# Substitutions in a minibinder against a Vibrio DNA transformation protein

The target is a DNA transformation protein from Vibrio, or possibly one domain of it.

Target sequence: METMIMARNGIAAVIDNIQRFDGLNSRSMFGGTGYFIDDAMFLLVHEGRAYLRGGPDLTDKLIALGCKQFKFQKRIGCARVQYYNIMDLYFSDPIQTHSLFIQSIENAKVDKDRCQHCDERIRDLPNLQLSIERMLARIDIQDVSGLRTIGSSESFRRLQSIYGLDLNINLLWKLEGAIQGVHFSLLGNAIKNDLLGKISVNEVGRASRLN

Starting binder sequence: HLSSLDELYDAADRLMEKADVNGLSVEEVRVKAEEFVKKNASEKEKKALMEFVEEFAQELEEDEEKEAKRQ

Modelled complex:
Amino acid sequence: METMIMARNGIAAVIDNIQRFDGLNSRSMFGGTGYFIDDAMFLLVHEGRAYLRGGPDLTDKLIALGCKQFKFQKRIGCARVQYYNIMDLYFSDPIQTHSLFIQSIENAKVDKDRCQHCDERIRDLPNLQLSIERMLARIDIQDVSGLRTIGSSESFRRLQSIYGLDLNINLLWKLEGAIQGVHFSLLGNAIKNDLLGKISVNEVGRASRLN
Amino acid sequence: HLSSLDELYDAADRLMEKADVNGLSVEEVRVKAEEFVKKNASEKEKKALMEFVEEFAQELEEDEEKEAKRQ
Repeated sequence: METMIMARNGIAAVIDNIQRFDGLNSRSMFGGTGYFIDDAMFLLVHEGRAYLRGGPDLTDKLIALGCKQFKFQKRIGCARVQYYNIMDLYFSDPIQTHSLFIQSIENAKVDKDRCQHCDERIRDLPNLQLSIERMLARIDIQDVSGLRTIGSSESFRRLQSIYGLDLNINLLWKLEGAIQGVHFSLLGNAIKNDLLGKISVNEVGRASRLN
Repeated sequence: HLSSLDELYDAADRLMEKADVNGLSVEEVRVKAEEFVKKNASEKEKKALMEFVEEFAQELEEDEEKEAKRQ
């Protein structure tokens, strides 16, 4: 009872505190409420706890301060995102926590300027689905920007190293179509042949063992 | 044999992801995952892992329903 009451009082204080930031907005994220400044997400409220977005020079600090990473636990698995529980820190040092909010917001704005689709989930792109989003997360491709940067062929090669060489080649087409914003059935043979050439780099290395 | 519950969750997750992407139906994915759990989990672990398998299968069904409605 007291722990629940303290957590509810603490979350209300955190929510009140962030109201001072211009451009604050919120929407559903990860089974809770995401808070955004100018469409850049910096805070997640889930089950009465606030989790702060990490980033360069911030993630290590949050870990050193004892803030535990948010683990989105659904009955079909878990996802890890770079958000860290700041409830205890907020109560012990609210001035420091406020400065961390500012740093988190700046990091999120920089990340958003680099990512044209920070709001979009990989699973929401054409051709893609939850399984593919989970696969890409294992190779540290956490968002649409990362997928576009790494590209379909390199992503597929990395997935083969985890899931095996018998991974369905349609996944490669689905990834490329998602990047181009089209259904993968619309990809022409010239593009497909180019992509196949790019993934053969790993096979060339393996083929050298036959000598 | 896997040594921890977290490793079993991760292995089951990877198995189901691959099966789904490789074109197995949701029922085939469920059966394959259930066989993995039966082989590798202790009696104490089986309940949690079977709940995980069922939740994943339900998410796959939801993905199929969304895709069908887009048609």

Every gain, loss or absence of change described here is a computed estimate, as is every structure, and none has been measured.

(1) With the substitution R14→D, the starting binder is predicted to bind far more weakly. Binder R14, in helix 1, lies against target R138 and Y163, despite sharing the positive charge of R138. Aspartate might seem the better partner, yet the model cannot place the variant reliably. Its side chain may be too short to preserve the packing, and it adds negative charge to an already acidic face of the helix.

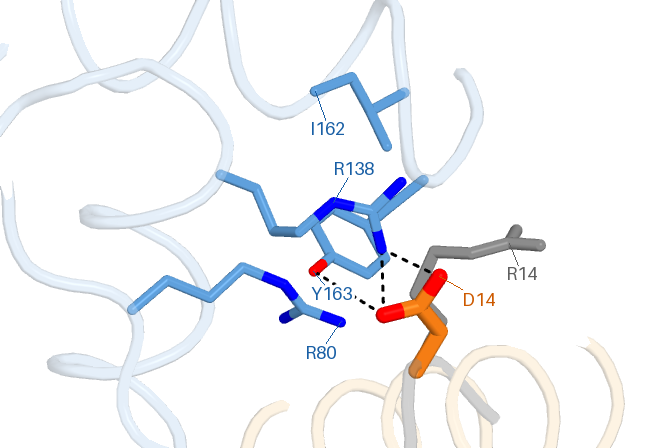
R14→D beside target R138, I162 and Y163, with the old side chain in gray, the new one in orange and target residues in blue. Dashes in these pictures mark polar contacts in a single prediction; only those that persist from model to model count as bonds in the text.

(2) D20→E, also made in the starting binder, reduces predicted binding. Binder D20, in helix 1, forms hydrogen bonds with target Q129 and S131 and rests against the serine. No dependable complex emerges with glutamate. Since the charge is the same, the extra methylene group probably carries the carboxylate beyond the reach of these partners.

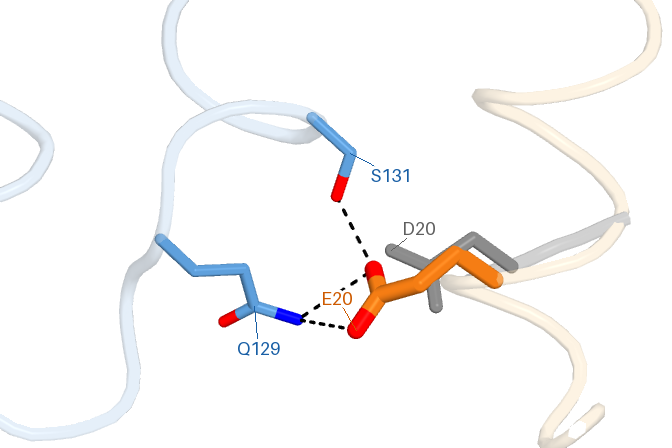
D20→E shown with target Q129 and S131.

(3) Combining D13→Y with D20→E is predicted to be damaging. Binder D13, in helix 1, forms salt bridges with target R134 and R138, which a neutral tyrosine cannot retain. The bound arrangement of this design is uncertain, and because D20→E is unfavorable alone, the effect of the tyrosine cannot be separated out.

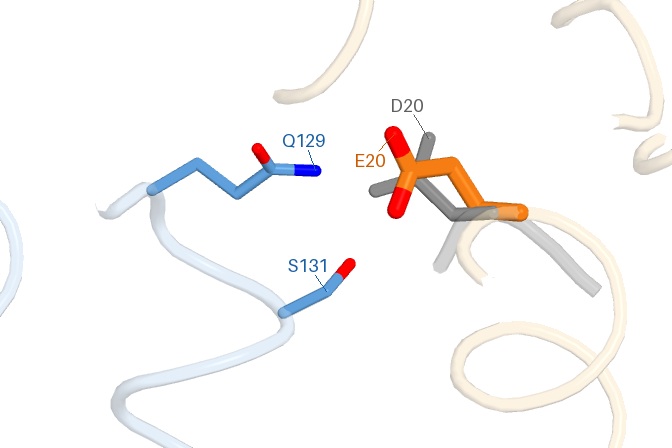
D20→E near target Q129 and S131, with the variant superimposed on the earlier design's pose.

(4) F56→L makes the design less likely to bind, by the model. The ring of binder F56, in helix 3, leans on target R134, and aromatic rings generally pair well with arginine. The smaller leucine may fail to supply a contact that matters in the starting interface, although there is no trustworthy structure of the variant complex to confirm this.

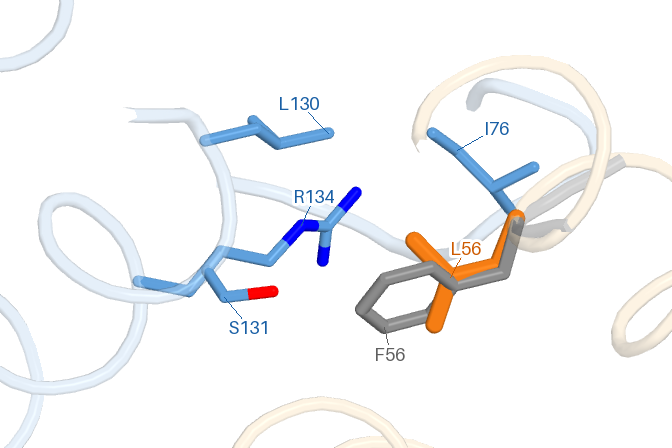
F56→L near target L130, S131 and R134, with the variant overlaid on the earlier design's pose.

(5) D13→Q is predicted to be tolerated. The binder's neutral glutamine only grazes target R134 and R138, so both salt bridges from this position disappear, along with some packing elsewhere. Meanwhile binder E64 reaches target M29 and the backbone of F30, and binder E65 pairs with target K74. These gains may offset the losses. The starting binder remains the best design so far.

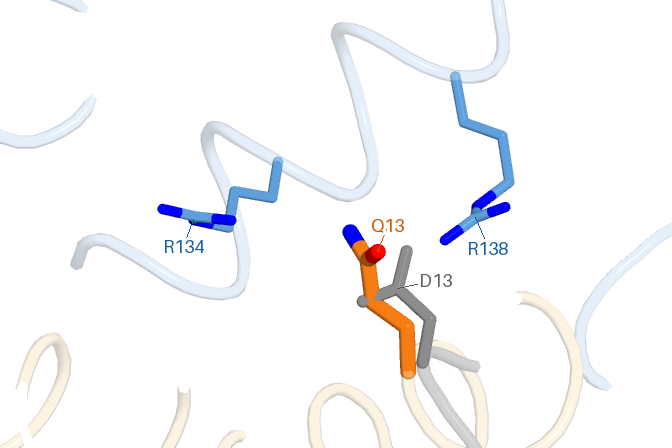
D13→Q beside target R134 and R138, with the old binder superimposed on the new pose.

(6) Together, E17→Q, E51→L and E59→D are predicted to diminish binding. Binder E17, in helix 1, sits against target S131, R134 and M135, with a salt bridge to R138 and a hydrogen bond to Y163. In helix 3, binder E59 touches target L130, while binder E51 has no lasting partner. Removing the charge at 17 or shortening the side chain at 59 could contribute, but the variant has no reliable placement and no single substitution can be blamed.

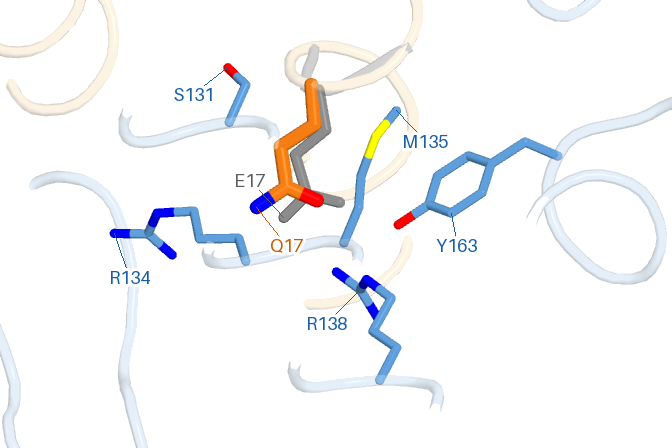
E17→Q among target S131, R134, M135, R138 and Y163, with the variant overlaid on the earlier design's pose.

(7) Predicted binding is greatly reduced by V53→G. Binder V53 makes no consistent contact with the target, and the variant yields no credible complex, so contacts do not explain the result. Glycine favors helices poorly and has no side chain to bury, which suggests that helix 3 or its packing within the binder is destabilized.

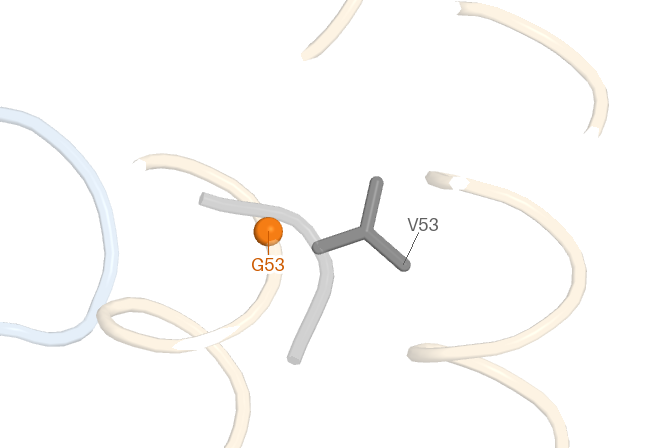
V53→G, with no target residue near enough to be drawn.

(8) R14→Q leaves predicted binding essentially unchanged. The binder's glutamine lies against target R138 and Y163 as the arginine does, without the adjacent like charge. Compared with aspartate in design 1, this suggests that a side chain long enough to pack matters more than relief of the repulsion. The substitution is not kept.

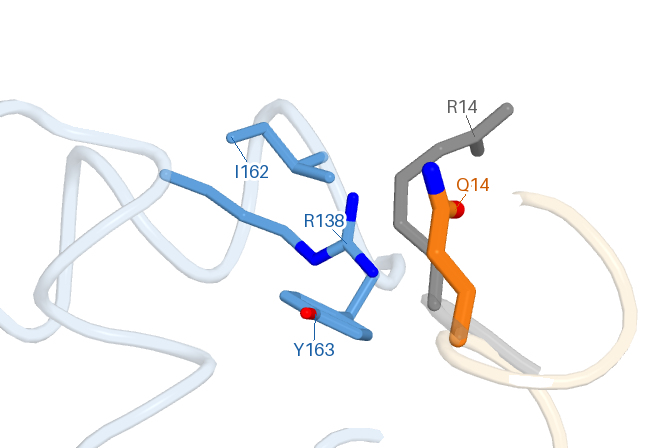
R14→Q shown with target R138, I162 and Y163.

(9) With D13→E, the binder is predicted to bind more tightly. Binder E13 retains the salt bridges to target R134 and R138, and binder K66 no longer lies near the like charges of target R121 and R123. The longer acid may meet its arginines with better geometry, and the reduced repulsion may also help. This becomes the best design so far.

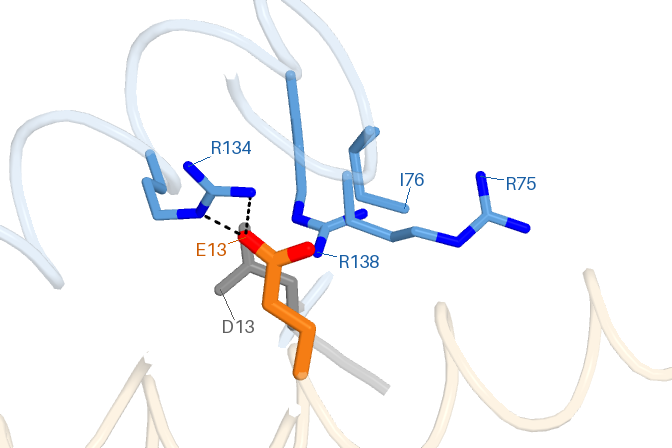
D13→E shown with target R75, I76, R134 and R138.

(10) Adding N22→Q is predicted to boost binding. Binder N22, in helix 1, forms a hydrogen bond with the backbone of target N168. Glutamine keeps that bond, adds another to the backbone of target D166, and settles against L167 and N168, so its greater reach appears to suit this loop. The binder also shifts, allowing its R70 to bond to the backbone of target D124 but returning its K66 to the vicinity of target R121. Q22 is carried forward with E13.

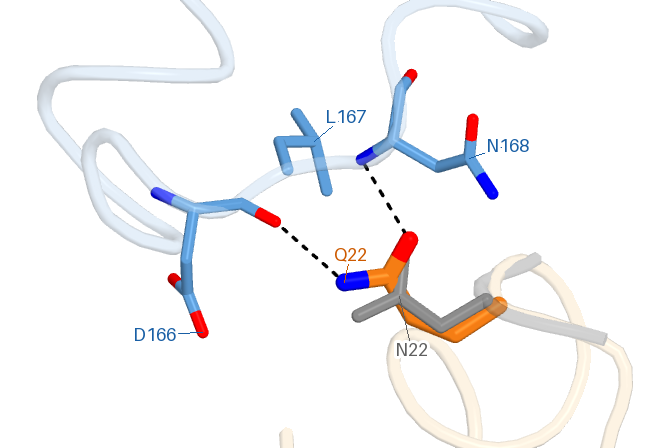
N22→Q beside target D166, L167 and N168.

(11) The pair E17→L and E67→F is predicted to be advantageous. Binder L17 gives up the salt bridge to target R138 and the hydrogen bond to Y163, but still fits against S131, R134 and M135. In helix 3, where binder E67 had no stable partner, F67 covers target N127 and Q129. As the binder moves, its R70 gains hydrogen bonds to the backbone of target R123 and L128, while its D20 loses the bond to target Q129. Burial of more nonpolar surface is a plausible cause, though neither substitution can be credited alone. Both are kept.

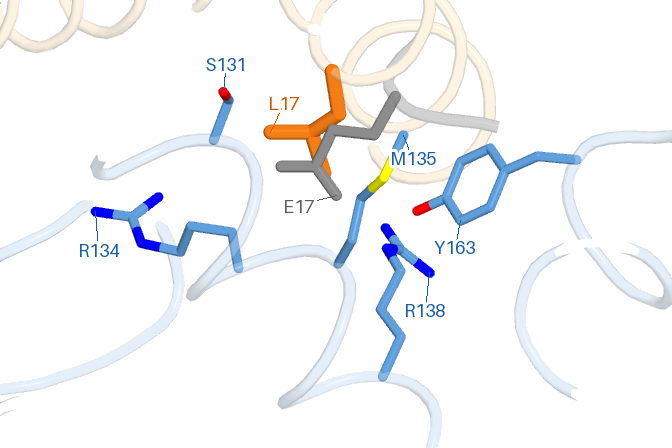
E17→L among target S131, R134, M135, R138 and Y163.

(12) A design carrying K18→R and F67→H is predicted to bind more weakly than the best design so far. In helix 1, binder R18 preserves the lysine's salt bridge to target D166 and its packing and backbone hydrogen bond with Y163, but loses contact with L167. Binder H67 trades the packing against target N127 and Q129 for a hydrogen bond to the backbone of R123. In the altered pose, binder R70 lets go of target R123 and L128, although binder D20 regains target Q129. The new polar contacts apparently do not repay these losses, and the pair is dropped.

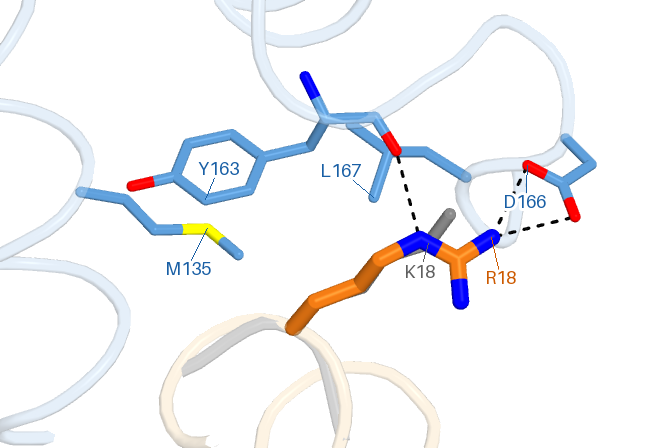
K18→R shown with target M135, Y163, D166 and L167.

(13) E13→V with D63→L makes the design far less likely to bind, by the model. Valine cannot form the salt bridges that binder E13 makes with target R134 and R138. Binder D63, in helix 3, touches target L130 and forms a hydrogen bond with its backbone, which a leucine side chain cannot do. The variant finds no convincing bound position. Since a neutral residue at 13 is tolerated in design 5, the loss of D63 or the poor helix propensity of valine may matter, but neither is tested alone.

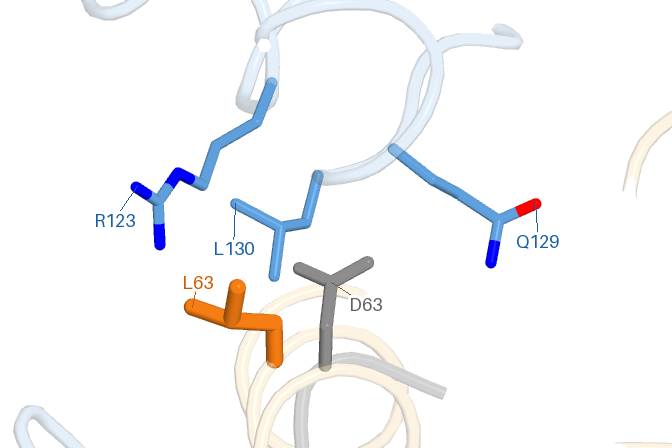
D63→L near target R123, Q129 and L130, with the variant superimposed on the earlier design's pose.

(14) Predicted binding is about the same after R14→M. The binder repositions, but its methionine occupies the same surface of target R138 and Y163 as the arginine. A long, flexible side chain seems sufficient here whether or not it is charged. Design 11 remains the best design so far.

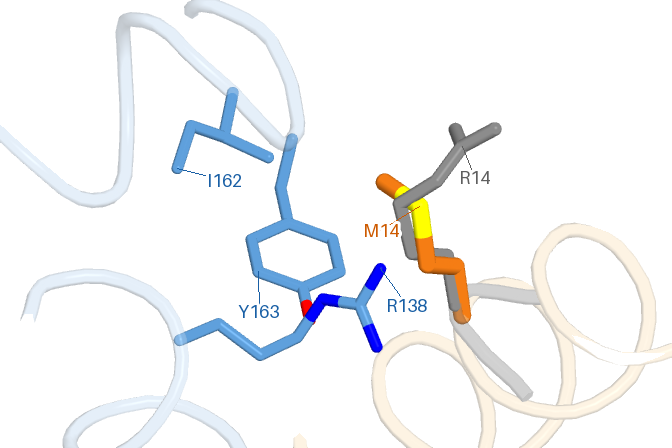
R14→M beside target R138, I162 and Y163.

(15) L17→D is predicted to be tolerated. Binder D17 stays in contact with target S131, R134 and M135, adding a hydrogen bond to S131 and a salt bridge to R134. With an accompanying change of pose, binder D20 bonds to target Q129, and binder R30 and F56 meet target R75 and R134, respectively. However, binder F67 leaves target Q129, and binder R70 loses its bonds to target R123 and L128. The gains and losses seem to cancel, and L17 is retained.

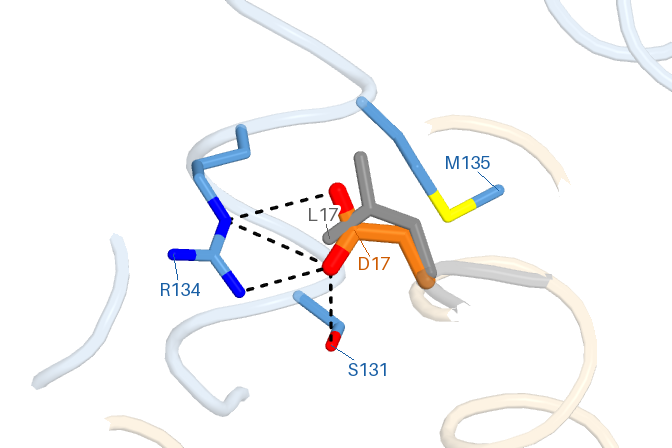
L17→D beside target S131, R134 and M135, with the old binder overlaid on the new pose.

(16) When F52→Y, F56→L and E64→N are made together in helix 3, predicted binding is improved. Binder N64 forms a hydrogen bond with target Q129, which E64 only brushed, and binder L60 now rests on target S131. Binder Y52 just reaches target R134, whereas F52 had no regular contact. Binder position 56 is only marginally in touch with that arginine before and after, which may explain why leucine is accommodated here but not in design 4. The new hydrogen bond could contribute, but the substitutions are not separated, and all three are carried forward.

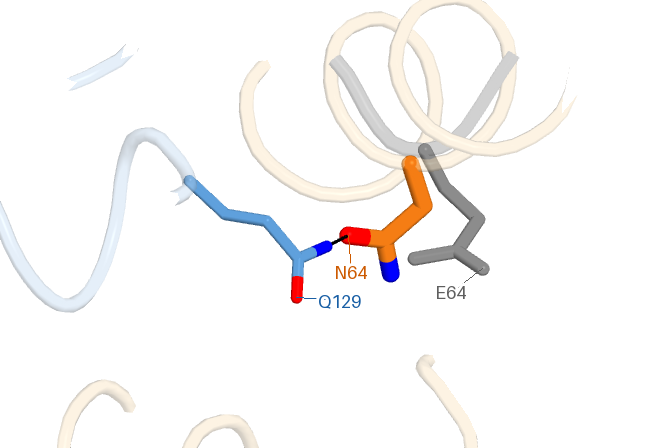
E64→N shown with target Q129.

(17) R14→M, made in this new background, leaves predicted binding much as it was. The binder's methionine keeps the contacts with target R138 and Y163, extends to I162 and removes the pairing of like charges. The contacts do not explain why this brings no gain, and the substitution is not adopted.

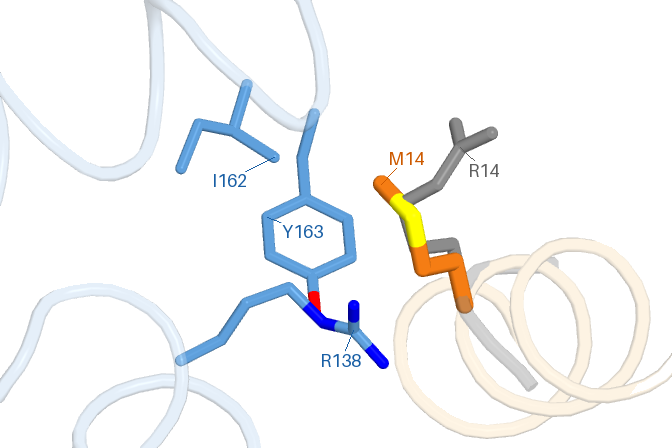
R14→M shown with target R138, I162 and Y163.

(18) R14→M combined with N64→D is predicted to be roughly neutral. Binder M14 again lies against target R138, I162 and Y163, and binder D64 preserves the asparagine's hydrogen bond to target Q129. The pose adjusts so that binder D63 also bonds to that glutamine. A short polar side chain at 64 appears to serve whether it is an amide or an acid. Neither substitution is kept.

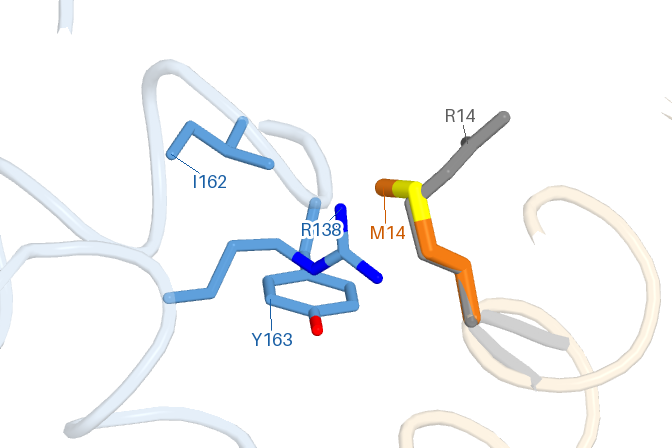
R14→M near target R138, I162 and Y163, with the old binder superimposed on the new pose.

The best design overall is design 16, which carries D13→E, E17→L, N22→Q, F52→Y, F56→L, E64→N and E67→F. It is predicted to bind far more tightly than the starting binder, and its interface is modelled with confidence.

Final binder sequence: HLSSLDELYDAAERLMLKADVQGLSVEEVRVKAEEFVKKNASEKEKKALMEYVEELAQELEEDNEKFAKRQ

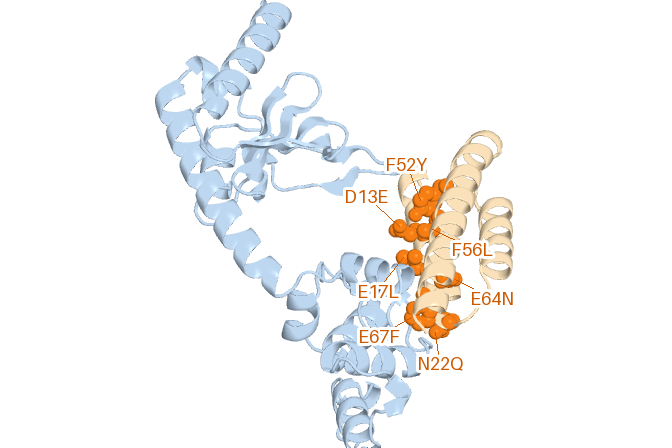
The whole final complex, with the target in pale blue, the binder in pale orange and the side chains that differ from the start as orange spheres.

The predictions favor a binder that engages this target with two helices. On helix 1, acids at binder positions 10 and 13 face target R138, and position 13 also reaches target R134, with glutamate preferred to aspartate. Binder L17 and V21 pack around target S131 and M135, although position 17 also accepts aspartate. A short aspartate at binder position 20 suits target S131, while binder K18 and Q22 hold the target segment from Y163 to N168, where glutamine is favored over asparagine. Binder position 14 appears to need enough length to lie against target R138 and Y163, and arginine, glutamine and methionine all serve.

On helix 3, the favored arrangement pairs binder E59 with target R134, places binder L60 on target S131, and gives target Q129 a short polar partner at binder position 64. Binder F67 supplies a nonpolar ring for target N127 and Q129, and binder D63 and R70 form hydrogen bonds with the target backbone between R123 and L130. These preferences are less certain, because they rest on modelled contacts and combined substitutions.

The predictions argue against aspartate at binder position 14, glutamate at 20 and glycine at 53, and against replacing F56 with leucine while its ring still rests on target R134. They also disfavor exchanging the binder's acids at 13 and 63 together for nonpolar residues, combining K18→R with F67→H, and making E17→Q, E51→L and E59→D at once.